An arginine closes the target's chain, at the edge of a site built from a short loop and neighboring helices. Our target is an O-methyltransferase domain protein from Leptospira, and our binder is an antibody Fv.

Here is the target: MFFLDADKESYPNYYPLILKLLKPGGLLIADNVLWGGSVSDPSHQEPSTIGIRKFNELVYNDPLVDVSLVPIADGVSLVRKR

Here is the starting design: VH: DVKLVESGGGLVKPGGSLKLSCAASGFTSNDGYESWVRQTPEKRLEWVAIIKYDESQKYYSDSVKGRFTISRDNAKNTLYLQMSSLKSEDTAMYYCTRWTTDPETGRLTDYWGQGTSVTVSS VL: DIQMTQSPASLSASVGETVTITCRASGNIYEKVAWYQQKQGKSPQLLVYNADTLLDGVPSRFSGSGSGTQYSLKINSLQPEDFGSYYCQHFDLRHNTFGGGTKLEIK

A model of the two together, with the target as the first chain:
């Protein structure tokens, strides 16, 4: 199990490394994936917002993981390695 | 024991239509994604389309978007590619393929059919 | 869209040699790279996914590596059955881009 709550602009860079460390069926818990709504608002271009958008794209388009978004606080993604 | 078999290829004139089928056996039809990939006469591989087993997600390459429709019939365990407005650039061997993960080990295996040939020529 | 530039386009090598095939992506693809082998007259087969993970049954003389925009497939101690074509692929649900291929001929 990995819990990701670090500098948001680096989330996309951590993702492939974490997948290497996870066992099949292993869980990644990523915090702050909605980022107070700024992720969905294209006027927000801060590096942290861009990082979270890229992370969400990587995870949601990955055919080798299962993803659930839990809308608690700034959002939590549950990413299960297949 | 797992097998994919394509059919429906042939010779067609530009502007014509074809429907390709991919019959699957030995799979459960309720997980993962299936794709059409084509190989041109120049031996380039080109992704065509992908579909989730429940049809909730369908995506197309830009070169076929608006002309091709991917679908499946779960009762027949069959994948389809409806091709319309065919162009000479669509001439290729068409493969169906899928990636399958073992639910116990998580180990991935790919499956490909042997292909069905499509020739678009005047 | 991401372009995958594969090199070399063709390669001749002797049995027992080590060869490396490379792919460069036009942008960071976060290790979402697969490698395929296609023997003459056959459909492609997956060898490696996520840059460095070998499928079961793939000989350990094959290895994948890379990060960011640069990725490689290495074949140690070539065997006669290794001749054929090799393709890299950037994969995700919305974009699947193949490299141009490498034809490997065994001397």
């Amino acid at each position: 199990m990995f819990f990701l709550d670090a500098d948001k602009e680096s989330y996309p860079n951590y993702y492939p490394l974490i997948l290497k460390l996870l066992k099949p069926g292993g869980l990644l818990i990523a915090d702050n994936v909605l980022w107070g709504g700024s992720v969905s608002d294209p006027s927000h271009q801060e590096p942290s917002t861009i990082g979270i958008r890229k992370f969400n794209e990587l995870v949601y388009n990955d055919p080798l993981v299962d993803v659930s978004l839990v809308p608690i606080a700034d959002g939590v993604s549950l990413v299960r390695k297949r | 024991d797992v097998k994919l078999v394509e059919s429906g290829g042939g010779l067609v004139k530009p502007g014509g239509s074809l429907k390709l089928s991919c019959a699957a056996s030995g799979f459960t039809s309720n997980d993962g994604y299936e794709s059409w990939v084509r190989q041109t006469p120049e031996k380039r591989l080109e992704w065509v389309a992908i579909i989730k087993y429940d049809e909730s997600q369908k995506y197309y390459s830009d070169s076929v978007k608006g002309r091709f429709t991917i679908s499946r019939d779960n009762a027949k365990n069959t994948l389809y590619l409806q091709m319309s407005s065919l162009k000479s650039e669509d001439t290729a061997m068409y493969y169906c393929t899928r990636w399958t993960t073992d639910p116990e080990t998580g180990r991935l295996t790919d499956y490909w059919g042997q292909g069905t040939s499509v020739t678009v020529s005047s | 869209d991401i372009q995958m530039t594969q090199s070399p386009a063709s390669l001749s090598a002797s049995v027992g040699e080590t060869v490396t095939i490379t792919c460069r992506a036009s942008g960071n693809i976060y290790e979402k790279v697969a490698w395929y082998q296609q023997k003459q007259g056959k459909s492609p087969q997956l060898l490696v996914y996520n840059a460095d993970t070998l499928l079961d049954g793939v000989p350990s003389r094959f290895s994948g590596s890379g990060s960011g925009t640069q990725y490689s497939l290495k074949i140690n101690s070539l065997q006669p059955e290794d001749f054929g074509s090799y393709y890299c692929q950037h994969f995700d649900l919305r974009h699947n881009t193949f490299g141009g291929g490498t034809k490997l001929e065994i001397k």

All structures are modelled, so read every effect on binding as a prediction, not a measurement. Numbering runs sequentially along each chain, and residues without a heavy-chain or light-chain label belong to the target. Each variant is compared with the parent sequence, the best design so far.

## Variant 1

We begin with light-chain Y30L, E31M and N50W. The tyrosine rests against Pro12, Lys54 and Leu58, the glutamate touches Pro16 and pairs with Lys20, and the asparagine grazes Leu64.

Predicted affinity decreases sharply, and no reliable complex emerges. Losing both a ring and a salt bridge may be responsible.

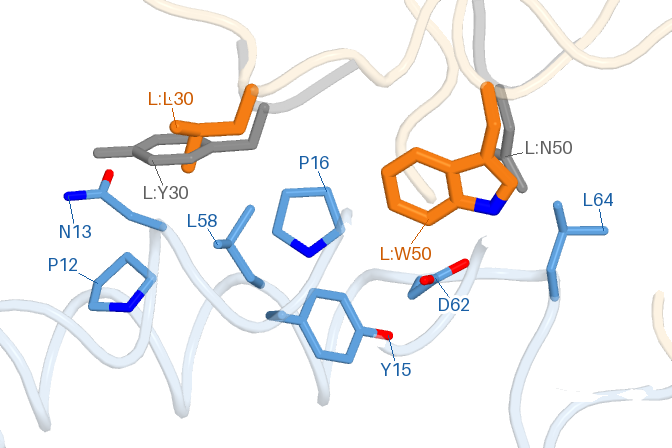
Light-chain Y30L and N50W appear near Pro12, Leu58 and Leu64, with old side chains gray, new ones orange and target residues blue. In every panel, a dashed line is a polar contact in that particular model; the text goes by what most predictions agree on, which may be fewer bonds.

## Variant 2

Next come light-chain D52T and L93V. The aspartate forms a salt bridge with Lys20; the leucine contacts Asn61 and Pro63 and bonds to Asn61 backbone to backbone.

Predicted binding is essentially unchanged, so we keep the parent sequence. Threonine only brushes Lys20, and heavy-chain Thr101 loses its Arg82 contact. Valine preserves leucine's interactions, as one might expect for a similar side chain on a hydrogen-bonded backbone.

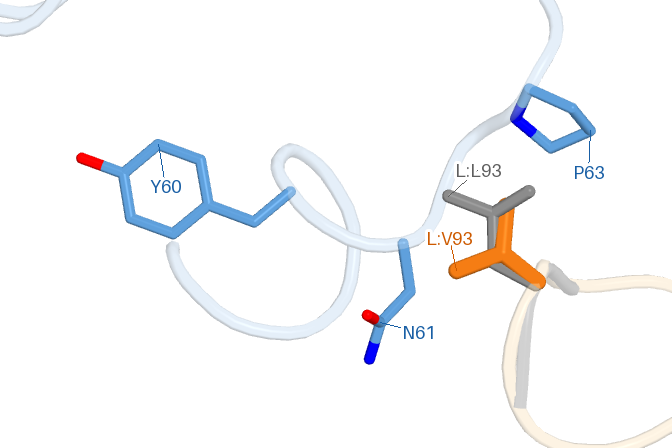
Light-chain L93V sits beside Asn61 and Pro63.

## Variant 3

Light-chain Y49D replaces a framework tyrosine lying against Leu64, while light-chain L93I reshapes the leucine at Asn61 and Pro63.

This is a poorer predicted binder, with no dependable placement. An acid beside hydrophobic Leu64 is a plausible cause.

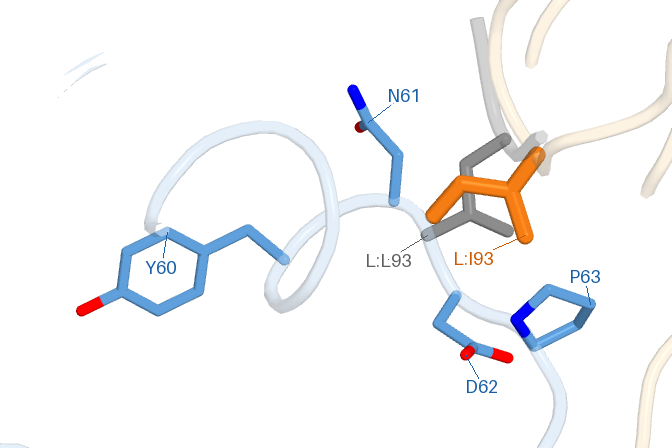
Light-chain L93I is shown with the stretch from Tyr60 to Pro63.

## Variant 4

Now consider heavy-chain G32Q, where glycine grazes Arg82, and light-chain Y30V, where tyrosine covers Pro12, Lys54 and Leu58.

The modelled interface deteriorates. Glutamine still only grazes Arg82, valine meets Pro16 and Leu58, and the backbone of light-chain Asn28 bonds to Lys54. These contacts probably cannot replace the broad ring.

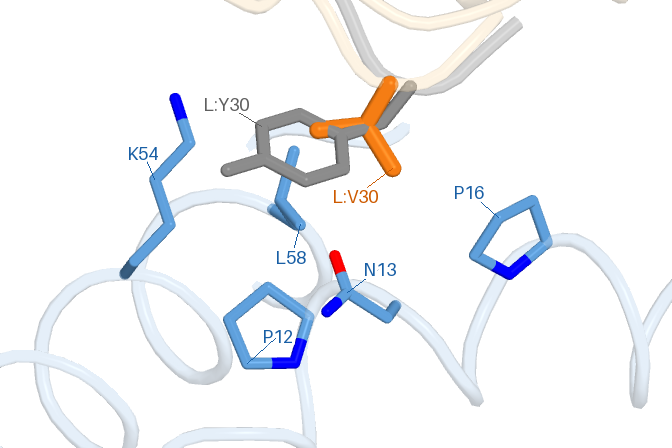
Light-chain Y30V appears among Pro12, Pro16, Lys54 and Leu58.

## Variant 5

Heavy-chain L108A joins light-chain Y49W and D52F. The leucine skims Leu64, the tyrosine presses against it, and the aspartate pairs with Lys20.

Together they are expected to hurt binding badly. The complex is too uncertain to interpret, though rearranging bulk around Leu64 may spoil the fit.

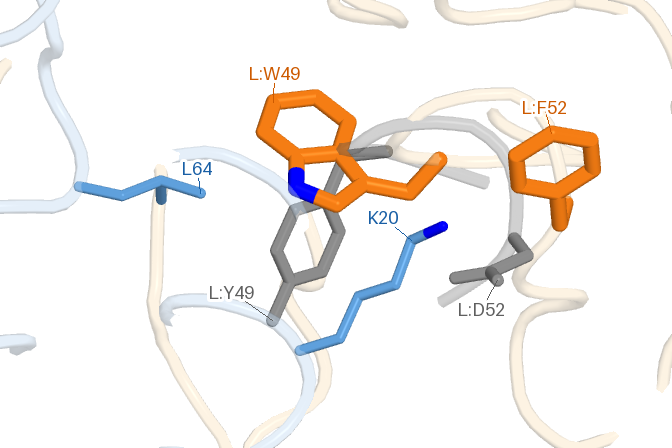
Light-chain Y49W and D52F are drawn with Lys20 and Leu64.

## Variant 6

What about light-chain E31F and Y49M? The glutamate engages Pro16 and Lys20, and the tyrosine meets Leu64.

Predicted affinity decreases steeply, leaving no trustworthy arrangement. Both variants that remove this glutamate fare poorly, suggesting that its salt bridge matters, although neither isolates it.

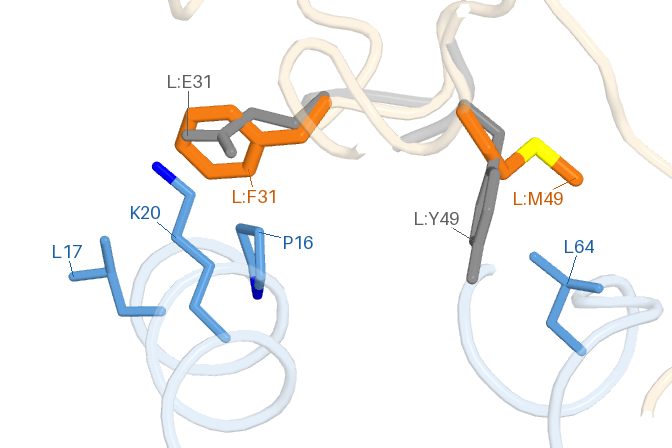
Light-chain E31F and Y49M are overlaid on the parent's pose near Pro16, Lys20 and Leu64.

## Variant 7

Heavy-chain Y33Q changes the tyrosine on Pro63, and light-chain Y30D changes the one on Pro12, Lys54 and Leu58.

The pair is predicted to diminish binding greatly, and the binder's position becomes uncertain. Aromatic rings stack well on prolines, and these polar replacements probably offer too little flat surface.

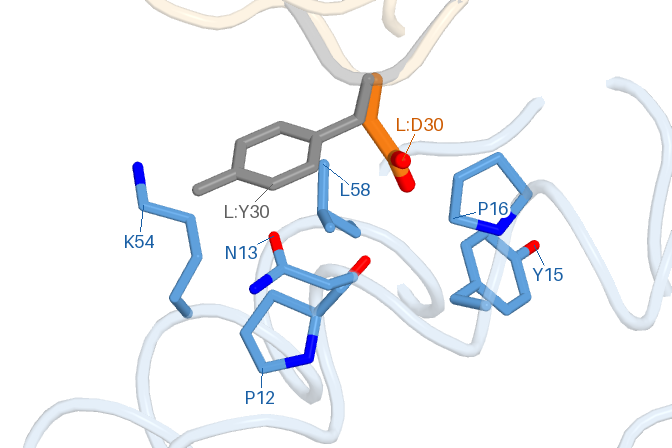
Light-chain Y30D is laid onto the parent's pose beside Pro12, Lys54 and Leu58.

## Variant 8

Here we have heavy-chain Y33V and L108M with light-chain L93H. The original residues respectively contact Pro63, skim Leu64, and engage Asn61 and Pro63.

The result is a much poorer predicted binder with no credible docking. Disturbing two partners of Pro63 at once may explain it.

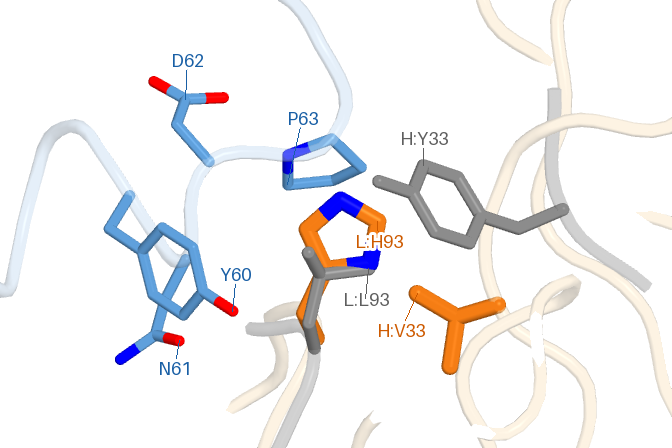
Light-chain L93H and heavy-chain Y33V appear near Asn61 and Pro63.

## Variant 9

Heavy-chain T101S accompanies light-chain Y30W and R94V. The threonine touches Arg82, the tyrosine covers its helical patch, and the arginine leans on Asn61.

Predicted affinity decreases. Tryptophan retains Pro12, Lys54 and Leu58, but serine and valine hardly reach their partners, so the shorter side chains may account for the loss.

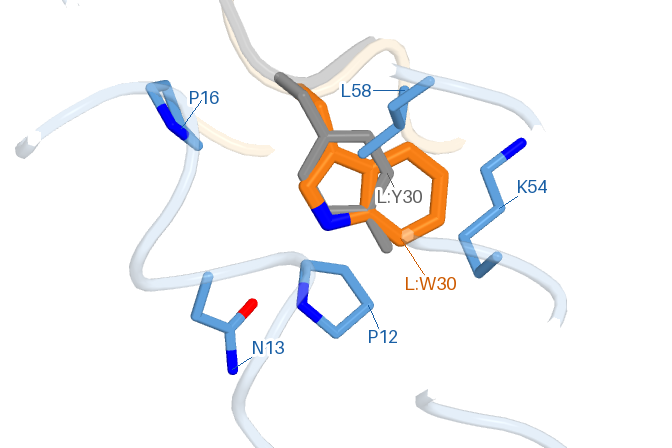
Light-chain Y30W is shown with Pro12, Lys54 and Leu58.

## Variant 10

We turn to heavy-chain L108F and light-chain Y49R. The leucine, in CDR-H3, just reaches Leu64, while the tyrosine lies against it.

The modelled interface improves, and both substitutions enter the parent sequence. Both new side chains contact Leu64, and arginine also hydrogen-bonds to the Arg82 backbone. Light-chain Lys32 trades its Asp62 salt bridge for packing there and a bond to the Leu58 backbone, while heavy-chain Thr101 leaves Arg82. Fuller coverage of Leu64 and arginine's long polar reach may both contribute.

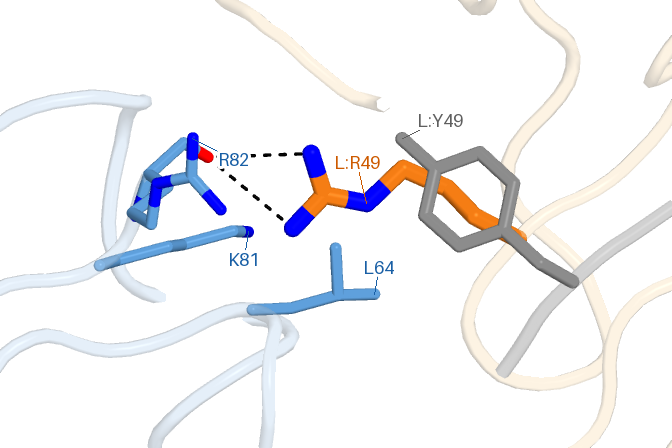
Light-chain Y49R is drawn with Leu64, Lys81 and Arg82.

## Variant 11

Heavy-chain Y33Q and T100N come with light-chain D52N. The tyrosine sits on Pro63, the threonine brushes Arg82, and the aspartate pairs with Lys20.

This combination is expected to hurt considerably, and its geometry is unresolved. Every variant removing heavy-chain Tyr33 suffers, which implicates that ring without isolating it.

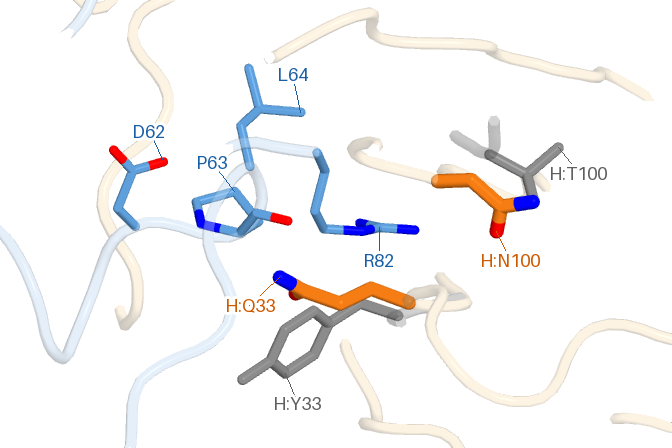
Heavy-chain Y33Q and T100N are superimposed on the parent's pose near Pro63 and Arg82.

## Variant 12

Take light-chain K32I and L93Y. The lysine touches Asp62 and bonds to the Leu58 backbone; the leucine holds Asn61 and Pro63.

Predicted affinity decreases markedly, with no convincing complex. Isoleucine cannot supply lysine's polar interactions, and tyrosine may crowd the loop.

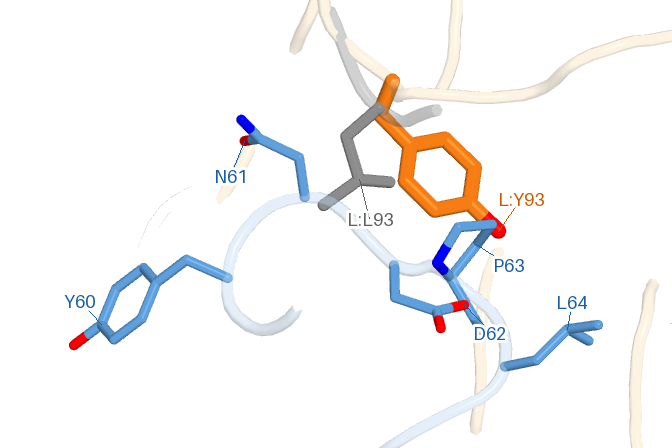
Light-chain L93Y is placed on the parent's pose beside Asn61, Asp62 and Pro63.

## Variant 13

Three aspartates change through heavy-chain D110N and light-chain D52Y and D92N. The first has no stable target contact, the second pairs with Lys20, and the third grazes Asn61 and Pro63.

These substitutions are predicted to boost binding, and all carry forward. Tyrosine lies along Lys20 and light-chain Asn92 settles against Asn61, while heavy-chain Asn110 still lacks a steady partner. Arg82 gains packing from heavy-chain Phe108 and a bond from the backbone of heavy-chain Asp31. Light-chain Lys32 swaps its Leu58 bond for the Asp62 salt bridge, and light-chain Arg94 loses a hydrogen bond to Asn61. Less negative charge may suit the surface around Asp62.

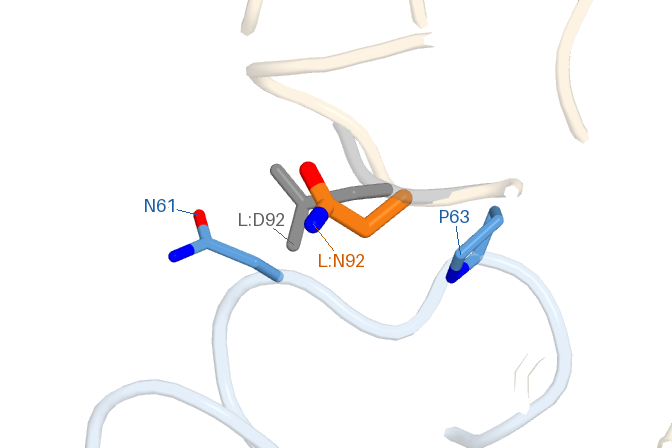
Light-chain D92N appears beside Asn61 and Pro63.

## Variant 14

Heavy-chain Q57I replaces a glutamine brushing Tyr60, and light-chain F91L replaces a phenylalanine set against Pro63 and Leu64.

This is a better predicted binder and becomes the parent sequence. Yet isoleucine makes no lasting contact, leucine only skims Asn61, Pro63 and Leu64, and heavy-chain Asp31 loses its backbone bond to Arg82. The contacts do not explain the gain.

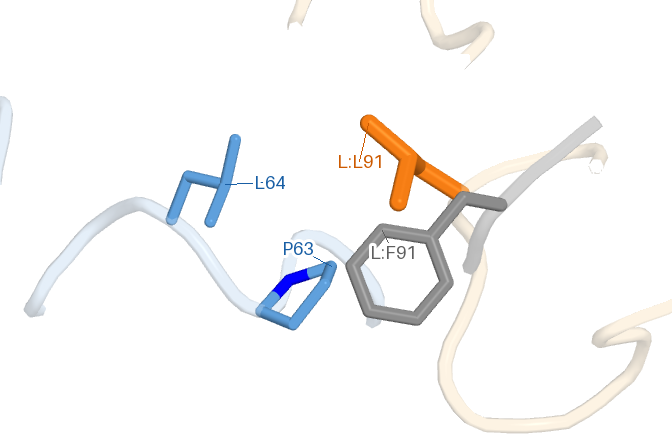
Light-chain F91L is shown with Pro63 and Leu64.

## Variant 15

Now we try light-chain Y30R and R49V. The tyrosine spans Pro12, Pro16, Lys54 and Leu58; the arginine touches Leu64 and bonds to the Arg82 backbone.

The pair is predicted to diminish binding severely, and no placement is reliable. Valine cannot make that hydrogen bond, and the new arginine may be repelled by Lys54.

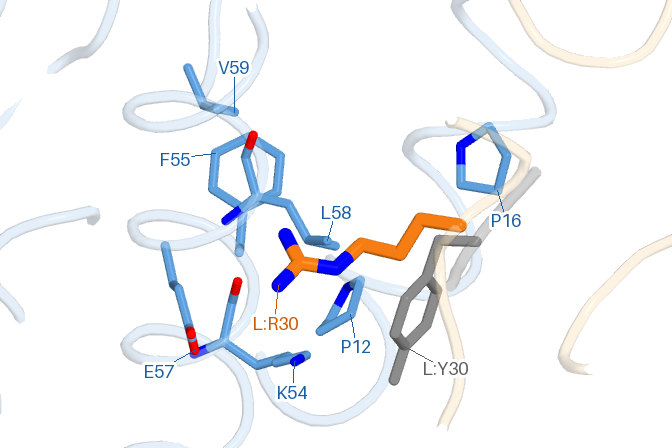
Light-chain Y30R is overlaid on the parent's pose among Pro12, Pro16, Lys54 and Leu58.

## Variant 16

Heavy-chain F108Y adds a hydroxyl to the ring contacting Leu64 and Arg82, and light-chain L93I alters the leucine at Asn61 and Pro63.

Predicted affinity holds about level, so the parent sequence stays. Both positions keep their contacts, tyrosine adds a bond to the Pro63 backbone, and light-chain Leu91 closes onto Pro63. Perhaps the new bond merely repays the cost of removing water from the hydroxyl.

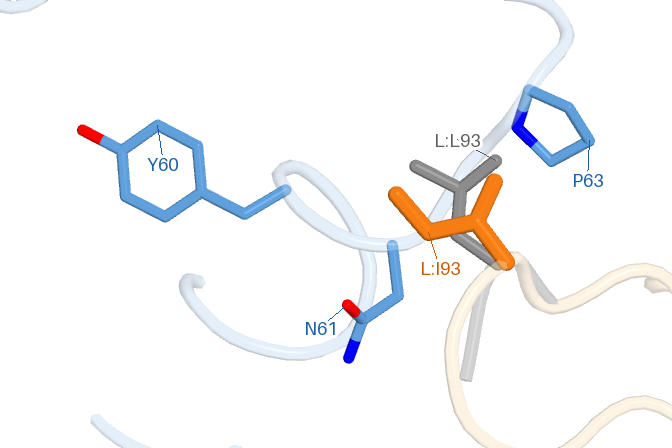
Light-chain L93I is drawn with Tyr60, Asn61 and Pro63.

The best design overall is variant 14, a far better predicted binder than the start. It carries heavy-chain Q57I, L108F and D110N with light-chain Y49R, D52Y, F91L and D92N.

Here is its sequence: VH: DVKLVESGGGLVKPGGSLKLSCAASGFTSNDGYESWVRQTPEKRLEWVAIIKYDESIKYYSDSVKGRFTISRDNAKNTLYLQMSSLKSEDTAMYYCTRWTTDPETGRFTNYWGQGTSVTVSS VL: DIQMTQSPASLSASVGETVTITCRASGNIYEKVAWYQQKQGKSPQLLVRNAYTLLDGVPSRFSGSGSGTQYSLKINSLQPEDFGSYYCQHLNLRHNTFGGGTKLEIK

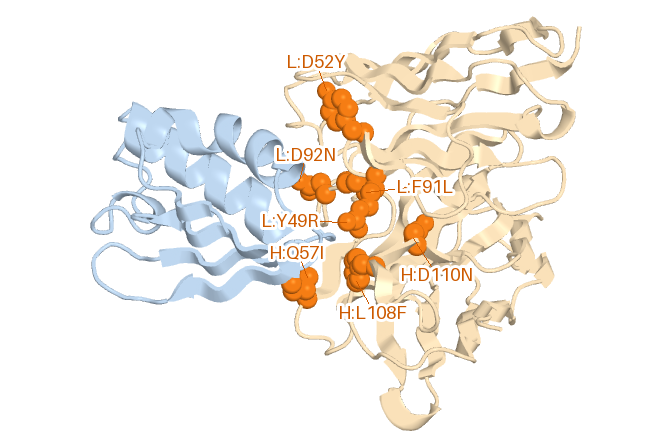
The final complex shows the target in pale blue, the binder in pale orange and the substituted side chains as orange spheres.

So what does this target want? The predictions favor aromatic cover for its nonpolar patches: light-chain Tyr30 on the helices, heavy-chain Tyr33 on Pro63, and heavy-chain Trp99 and Phe108 on Leu64. Around these they favor complementary polar groups, with light-chain Glu31 at Lys20 and light-chain Lys32 at Asp62. The terminal Arg82 forms a salt bridge with heavy-chain Asp31 and hydrogen bonds with heavy-chain Thr101 and light-chain Arg49.

Light-chain position 93 holds Asn61 through its backbone and appears to accept leucine, valine or isoleucine, while light-chain position 52 need not be acidic. Because the substitutions come in groups, each preference is an inference. With that caution, the predictions argue against replacing light-chain Tyr30 or heavy-chain Tyr33, neutralizing light-chain Glu31 or Lys32, or putting a ring at light-chain position 93.